# Mutating a minibinder against a Venturia But2 domain protein

The target is the ubiquitin 3 binding protein But2 C-terminal domain-containing protein from Venturia.

Target sequence: MKQSFFASVCLLLAAAEAQQVFYPSLIIPIASDQPNQAFGTQTSGTIKWTQANAASTEIVFDNLPAGGTKCRLNFVLNKNGPWNLDVKSPQPWQFGIYNIIGGYVGQQDTWNKHPLVTNLVANVTLSAVGAQIRADVSEHTVPCAGGKAQYMLQSYPRPFTFSWFELNDVPAGNQNGITFVIQ

Starting binder: DDDADDEDDDDEDNREYQKAAQKLMKEFFKQNPDSSEDPQDLFKKMLKMLQELQREVRRRRRRRRRRRRRRRR

A model of the two together, with the target as the first chain:
């Protein structure tokens, strides 16, 4: 009886210390073939690099709590979630997540006018698992400064075309897209 | 031609659309927890549903803007 009571308390403490998951407040595609078009925030992201054009997606997380000790980015492709990938592109299918500096991301951002993109902070690799695509994230630790965090999701300069819907608050295991995780 | 004056309305339309889109997608996935559909086919289905939703949100916003202009003048 005491063991079962202690086990319940331990599980509760572990759950309380697990992780907090935050979803984007802004999802803003920008595209070189419409370089002055402000798309504003959307429900989907696009990353593209072709001979003709490119596209990237700005992601903002707002209202992050301060005082976290370990923060990271995650990217999940849900097997039930919608996506589109040009599988004829050469593998590995990859894109980078980059810091944005020098200004705030806004609803009026365009390909020609947006804050400065700087260093790579994470790499995402997409791979085939049967009829599905799996996403794996590397080198994803980021500062826990609180408040606002801003990232550009963009292709490396090689053939790539990928679109996905951002789903938040989907029941366990059904998230889709990028999240900010505080432990 | 009054695109600059409509920027705030476009942002509000997008936020309303995004909220409604999230609800629609969550309900759709709840109905298909073990879907065997091809993810690209699912993407097309959801895109079609979301395009229709966006059109309806914009129609409601246009009617609301016309009513506000009449009442406030």
């Amino acid at each position: 009886m005491k063991q079962s009571f202690f086990a319940s308390v331990c599980l509760l403490l572990a759950a309380a210390e697990a992780q907090q998951v935050f979803y984007p407040s802004l999802i803003i595609p920008i595209a070189s073939d419409q370089p002055n078009q402000a798309f504003g925030t959307q429900t989907s992201g696009t990353i593209k690099w072709t001979q003709a054009n490119a596209a990237s997606t700005e992601i903002v997380f707002d209202n992050l709590p301060a005082g976290g000790t370990k923060c990271r980015l995650n990217f999940v492709l849900n097997k039930n979630g919608p996506w589109n990938l040009d599988v004829k592109s050469p593998q590995p299918w990859q894109f980078g997540i980059y810091n944005i500096i020098g200004g705030y991301v806004g609803q009026q951002d365009t390909w020609n006018k947006h804050p400065l993109v700087t260093n790579l902070v994470a790499n995402v690799t997409l791979s085939a698992v049967g009829a599905q695509i799996r996403a794996d994230v590397s080198e994803h630790t980021v500062p826990c400064a609180g408040g606002k965090a801003q990232y550009m999701l963009q292709s490396y300069p090689r053939p790539f075309t990928f679109s996905w819907f951002e789903l938040n608050d989907v029941p366990a295991g059904n998230q889709n897209g990028i999240t900010f995780v505080i432990q | 031609d009054d695109d600059a004056d409509d920027e705030d309305d476009d942002d509000e339309d997008n936020r309303e659309y995004q909220k409604a889109a999230q609800k629609l997608m969550k309900e759709f996935f709840k109905q298909n927890p073990d879907s065997s559909e091809d993810p690209q086919d699912l993407f097309k289905k959801m895109l079609k549903m979301l395009q229709e939703l966006q059109r309806e949100v914009r129609r409601r916003r246009r009617r609301r803007r016309r009513r506000r202009r009449r009442r406030r003048r």

All structures here are computed rather than measured, so every effect on binding is a prediction.

## Round 1: Q22N/Q54H

What happens if binder Gln22 shortens to asparagine and Gln54 becomes histidine?

Result: The pair is predicted to be strongly damaging relative to the start, leaving no reliable placement on the target. Gln22 originally hydrogen-bonds to the backbone of target Glu166 and Asn168, which asparagine may not reach. Gln54 has no steady contact to lose.

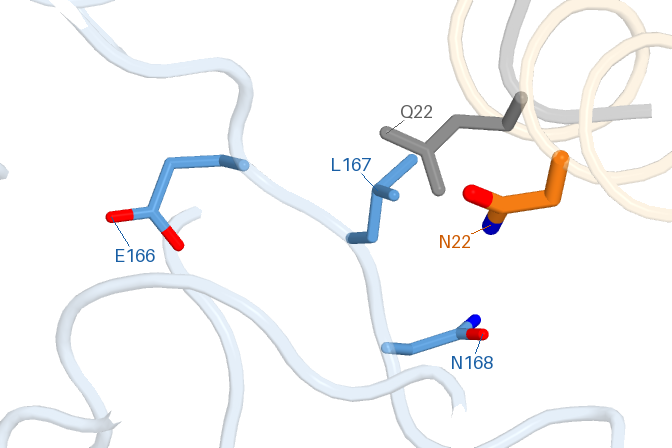
Q22N near target Glu166 and Asn168, with the old side chain gray, the new orange and target residues blue. These views use one predicted model apiece and draw its polar contacts as dashes; the discussion ignores those that don't recur across predictions.

## Round 2: R15H/P33Y/L42K

How do three mutations with little or no initial target contact fare?

Result: They are predicted to be damaging, and the binding geometry becomes uncertain. Beforehand, binder Arg15 has no steady partner, while Pro33 and Leu42 only graze target Asn80 and Pro82, respectively. These contacts explain little.

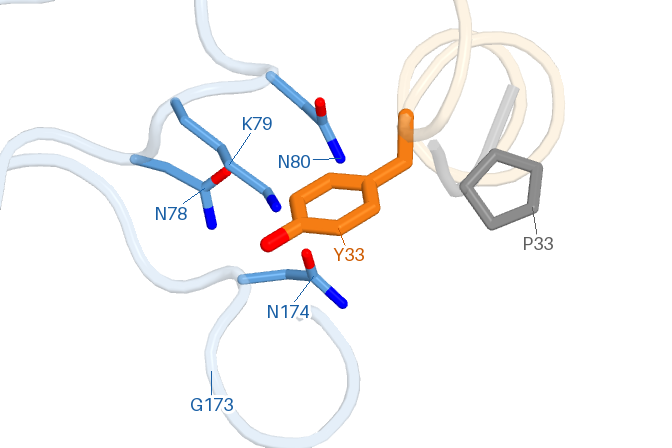
P33Y overlaid on the earlier pose, near target Asn80.

## Round 3: Q22N/L50M/Q54H

What if methionine replaces binder Leu50, in helix 2, alongside the mutations of round 1?

Result: This combination is predicted to be strongly advantageous and becomes the running best. Met50 rests against target Phe165, as leucine does. Binder Asn22 gives up the backbone hydrogen bonds, and His54 merely brushes target Gln42. Elsewhere, binder Asp11 gains hydrogen bonds to target Gln107 and Gln108, binder Asn14 bonds to Gln107, and binder Phe29 leaves target Gly81.

Only L50M separates this design from round 1, so it makes the difference in this background. Flexible methionine may fit the aromatic ring better and let helix 1 resettle.

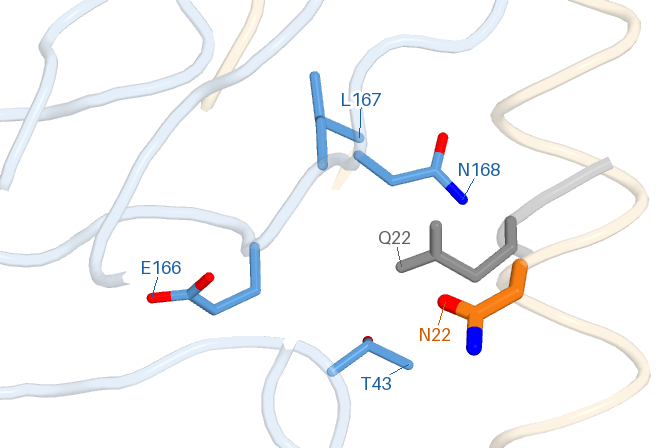
Q22N near target Thr43, Glu166 and Asn168.

## Round 4: Q18M/P33A/L47K

What comes of making binder Gln18 nonpolar, Leu47 charged and loop residue Pro33 an alanine?

Result: The set is predicted to be strongly damaging. Met18 lies against target Thr41 and Gln42 without glutamine's hydrogen bonds to them. Lys47 keeps little of leucine's contact with target Phe165, and Ala33 loses a faint touch on target Asn80. Binder Asp11 and Tyr17 also lose hydrogen bonds, so several losses probably contribute.

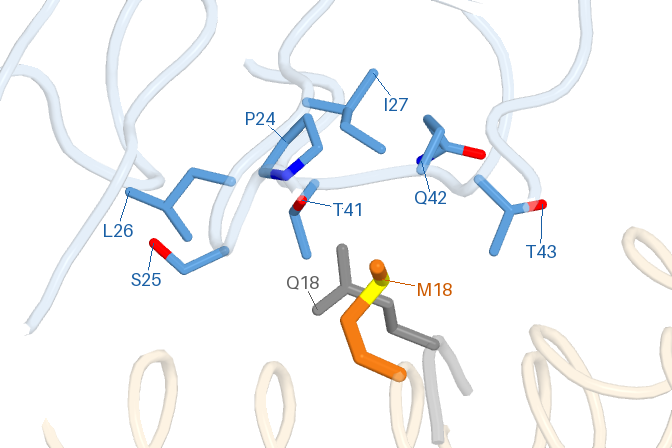
Q18M near target Thr41, Gln42 and Thr43.

## Round 5: N14A/Y17N

How does helix 1 respond to smaller side chains at binder positions 14 and 17?

Result: The change is predicted to be strongly damaging, with no dependable complex. In the running best, Asn14 hydrogen-bonds to target Gln107, while Tyr17 covers target Gln42 and Thr43 and bonds to the latter. Removing the amide and the ring probably undermines both contacts.

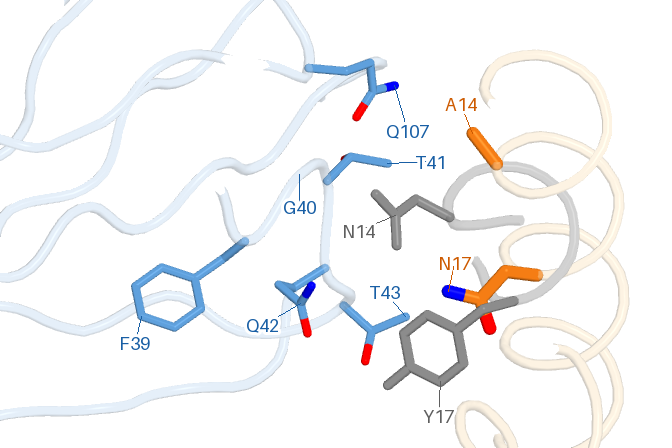
N14A/Y17N near target Gln42, Thr43 and Gln107.

## Round 6: N14K/Y17I/Q18E

And if those positions take lysine and isoleucine, with glutamate replacing binder Gln18?

Result: This too is predicted to be strongly damaging, and the binder's position is unresolved. All three original side chains hydrogen-bond to the target. Its Thr41, Gln42, Thr43 and Gln107 may prefer these neutral polar partners to charges or a hydrocarbon.

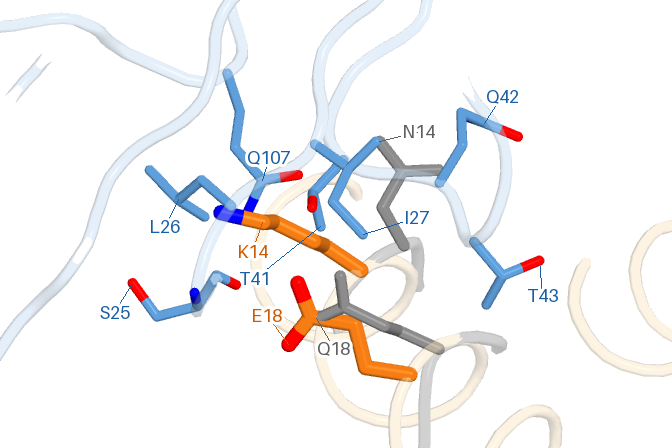
N14K/Q18E overlaid on the earlier pose, near target Thr41 and Gln107.

## Round 7: A21V/K26R

What does extra bulk do at binder Ala21 and Lys26, in helix 1?

Result: It is predicted to be strongly damaging, and no trustworthy pose emerges. Ala21 sits against target Thr43, and Lys26 against target Val170. Branched valine may crowd the threonine or strain the helix, though arginine could also contribute.

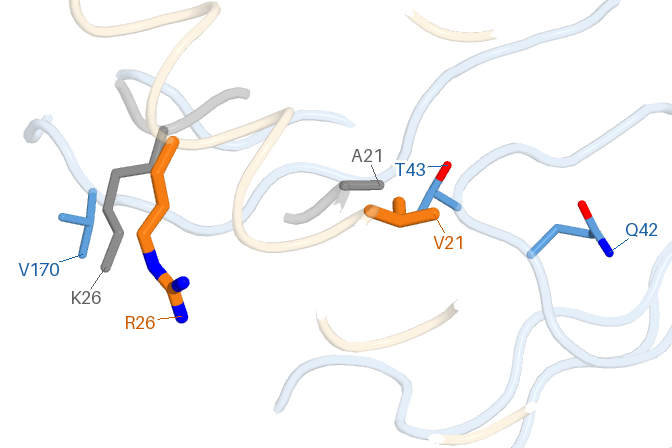
A21V/K26R overlaid on the earlier pose, near target Thr43 and Val170.

## Round 8: M25Q/K26R

What if K26R instead accompanies glutamine at binder position 25?

Result: Again the pair is predicted to be strongly damaging, without a reliable pose. Met25 nestles against target Thr43, Phe165 and Leu167, a largely hydrophobic surface that probably suits an amide poorly. Arginine's share remains unknown.

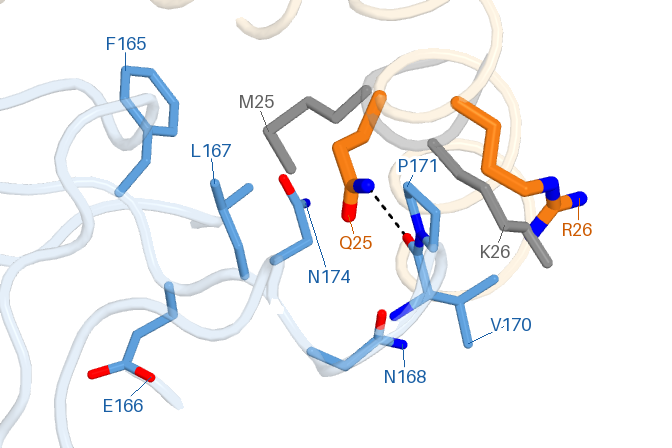
M25Q/K26R near target Phe165, Leu167 and Val170.

## Round 9: P39W/F43L

How does helix 2 fare when binder Pro39 grows and Phe43 shrinks?

Result: The exchange is predicted to be strongly damaging, leaving the docking uncertain. Pro39 meets target Asn80, Gly81 and Trp83, while Phe43 spans target strand residues Pro82 to Asn84 and Ser163 to Phe165. Leucine may underfill that broad site, and tryptophan may not fit in proline's place.

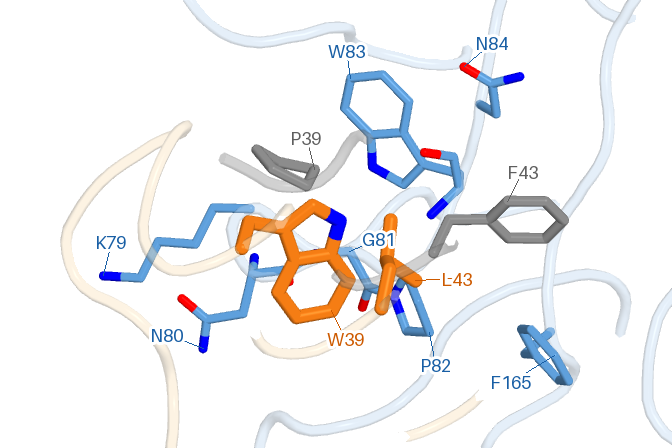
P39W/F43L overlaid on the earlier pose, near target Trp83 and Phe165.

## Round 10: F29I/P39E

What about isoleucine for binder Phe29 and glutamate for Pro39?

Result: Together they are predicted to be strongly damaging, with no convincing placement. Phe29, in helix 1, contacts target Pro82, Leu167, Pro171 and Asn174. Removing its ring and bringing a charge toward target Trp83 could both disturb nonpolar packing.

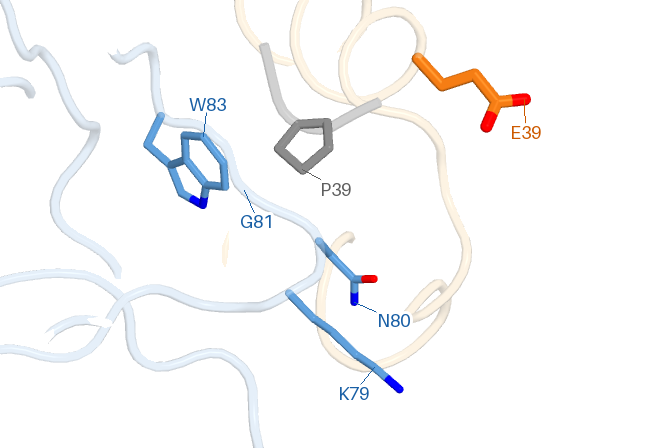
P39E overlaid on the earlier pose, near target Asn80 and Trp83.

## Round 11: Q18M/N22Q/P39L

What follows from restoring binder Gln22 alongside Met18 and Leu39?

Result: The trio is predicted to be strongly damaging, and its pose is unsettled. Asn22 has only marginal contacts to lose, so the likelier costs are Gln18's hydrogen bonds and Pro39's compact fit against target Trp83.

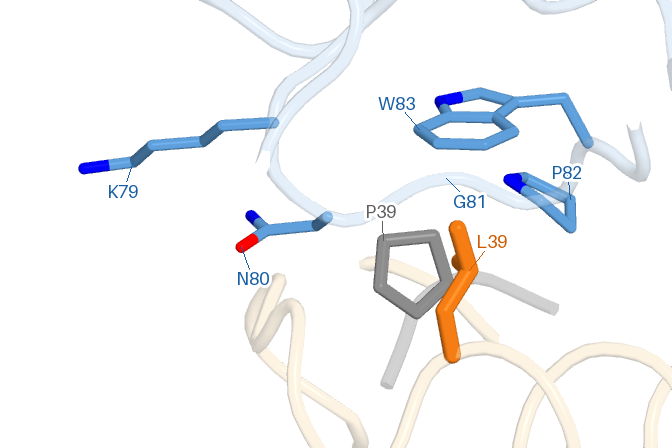
P39L overlaid on the earlier pose, near target Gly81 and Trp83.

## Round 12: Q18V/K26L

How do hydrocarbon side chains serve in place of binder Gln18 and Lys26?

Result: They are predicted to be strongly damaging. Leu26 preserves the contact with target Val170, but Val18 scarcely reaches target Thr41 and cannot supply glutamine's hydrogen bonds. Binder Asp11 also detaches from target Gln107 and Gln108. Position 18 looks the likelier cause, although it is not tested alone.

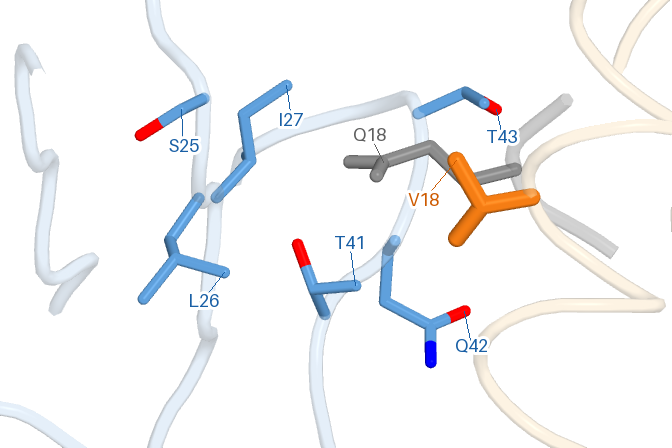
Q18V near target Thr41 and Gln42.

## Round 13: K30R/L42Q

What happens when binder Lys30 becomes arginine and Leu42 becomes glutamine?

Result: The pair is predicted to be damaging. Lys30 leans on target Pro171, whereas arginine only skims it and neighboring Val170. The binder's new Gln42 still meets target Pro82, though its polar tip may suit that ring less well than leucine does.

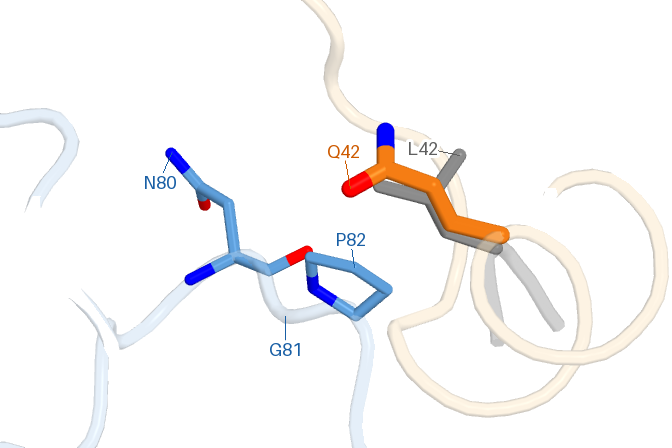
L42Q near target Pro82.

## Round 14: E7V/Q18E/F29I

What if the binder drops a charge at loop position 7, gains one at 18 and takes isoleucine at 29?

Result: The combination is predicted to be strongly damaging, yielding no credible arrangement. Glu7 hardly contacts target Gln108, so the other mutations probably matter more. Charged glutamate cannot donate a hydrogen bond to the target backbone, and isoleucine lacks Phe29's broad face.

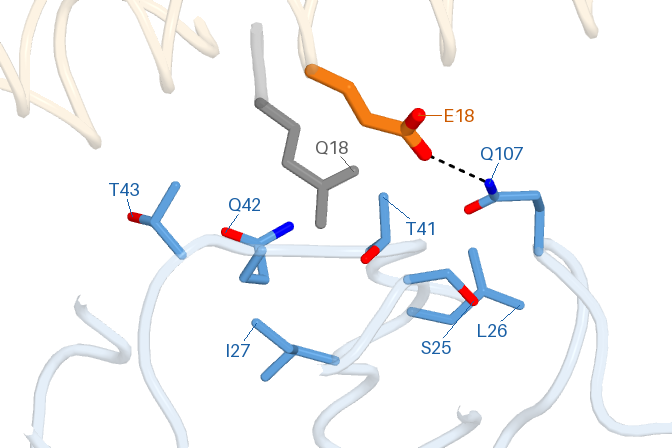
Q18E near target Ser25, Thr41 and Gln42.

## Round 15: A21G/R61Q

What comes of removing binder Ala21's methyl group and neutralizing Arg61 in helix 2?

Result: The pair is predicted to be advantageous, and both mutations join the running best. Gly21 retains only a light touch on target Thr43, and position 61 has no steady contact before or after. Binder Gln18 gains a hydrogen bond to the backbone of target Ser25, although binder Tyr17 loses its bond to target Thr43 and binder Met46 leaves target Pro82. Glycine may let helix 1 shift favorably, but the charge change could also help.

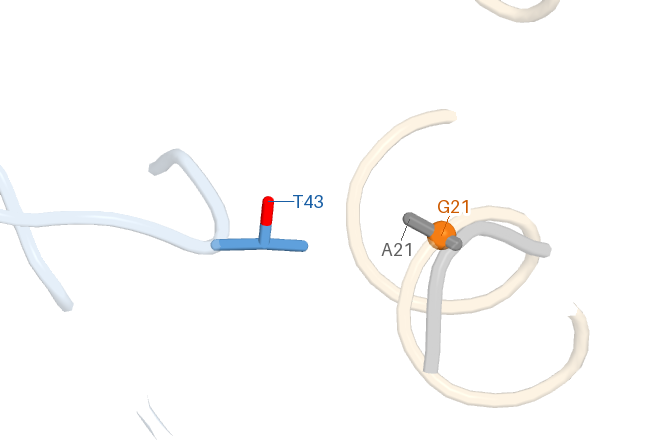
A21G beside target Thr43.

## Round 16: D5L/M46L/K48P

How does the binder fare with leucines at positions 5 and 46 and proline at 48?

Result: These mutations are predicted to be strongly damaging, with no well-defined complex. Asp5, in a loop, and Lys48 lack steady contacts, while Met46 touches target Phe165. Proline may kink helix 2, and leucine may fit the aromatic ring differently.

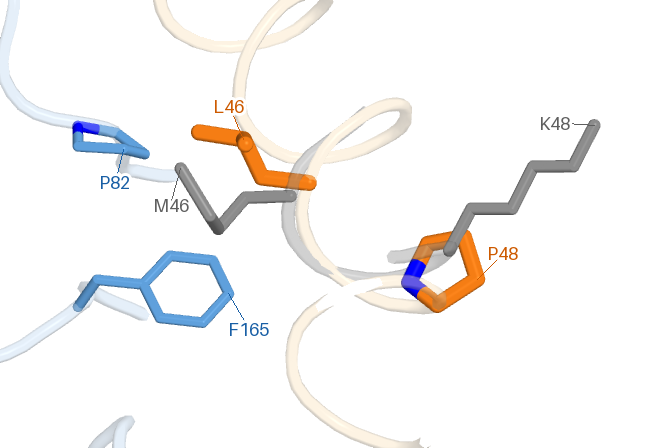
M46L/K48P with target Pro82 and Phe165.

## Round 17: Q18M/K26R/F29L

What do Met18, Arg26 and Leu29 do together along the binder's helix 1?

Result: They are predicted to be strongly damaging. Met18 touches target Thr41 but forfeits the hydrogen bonds to it, Ser25 and Gln42. Arg26 loses target Val170, and Leu29 keeps only target Leu167. Binder Asp11 also loses its partners, and new packing by binder Asn14, Met46 and Met50 apparently cannot compensate.

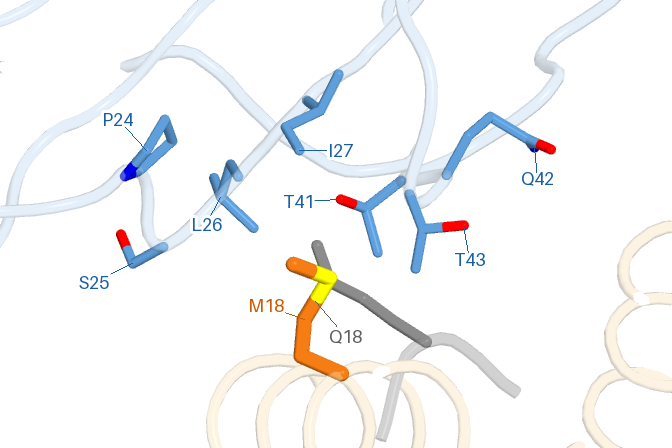
Q18M near target Ser25, Thr41 and Gln42.

## Round 18: F29L/L47K

What if F29L comes with lysine at binder position 47 instead?

Result: This pairing is predicted to be damaging. Leu29 only grazes target Leu167 and Asn174, while Lys47 stays against target Phe165, presumably through its hydrocarbon stem. Binder Asp11 trades target Gln107 and Gln108 for a salt bridge with target Lys148, close to the like-charged target Asp62. The reduced packing at position 29 is a plausible cost.

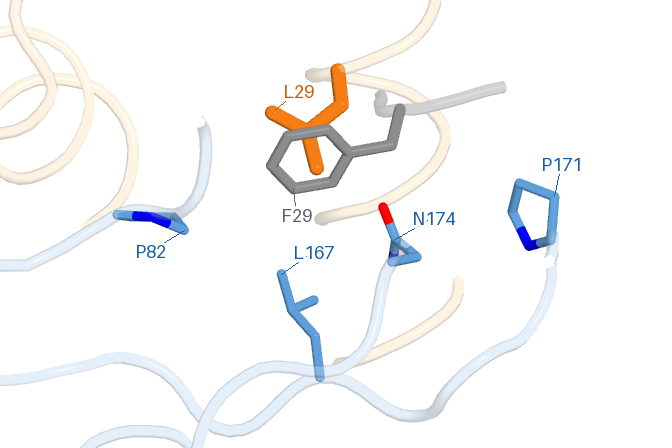
F29L near target Pro82, Leu167, Pro171 and Asn174.

## The overall best: A21G/Q22N/L50M/Q54H/R61Q

The best design carries the mutations of rounds 3 and 15, which together are predicted to be strongly advantageous over the start. Its interface is modeled with confidence.

Final binder: DDDADDEDDDDEDNREYQKAGNKLMKEFFKQNPDSSEDPQDLFKKMLKMMQELHREVRRRQRRRRRRRRRRRR

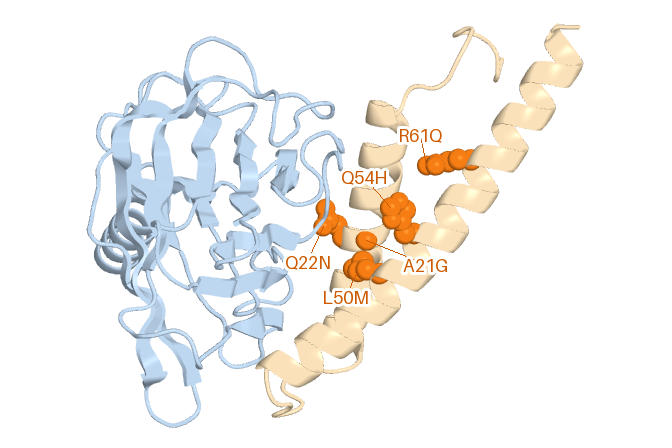
The final complex, with the target pale blue, the binder pale orange and mutated side chains as orange spheres.

## What this target wants

The predictions favor hydrophobic cover over target Pro82, Phe165 and Leu167, supplied by aromatic rings at binder positions 29 and 43, methionines at 25, 46 and 50, and leucines at 42 and 47. Compact binder Pro39 fits beside target Trp83, while binder Gln40 bonds to the backbone of target Leu85.

Along helix 1, they favor an amide, Gln18, that bonds to target Ser25, Thr41 and Gln42, with binder Asp11 and Asn14 as polar partners for target Gln107. Binder Tyr17, Lys26 and a very small residue at 21 complete that face.

The predictions disfavor nonpolar or acidic residues at binder position 18, loss of the aromatic rings, polar groups in the hydrophobic patch, larger residues at 21 or 39, and proline in the middle of helix 2. Only L50M is isolated by a direct comparison, so the other preferences remain inferences from contacts and combined mutations.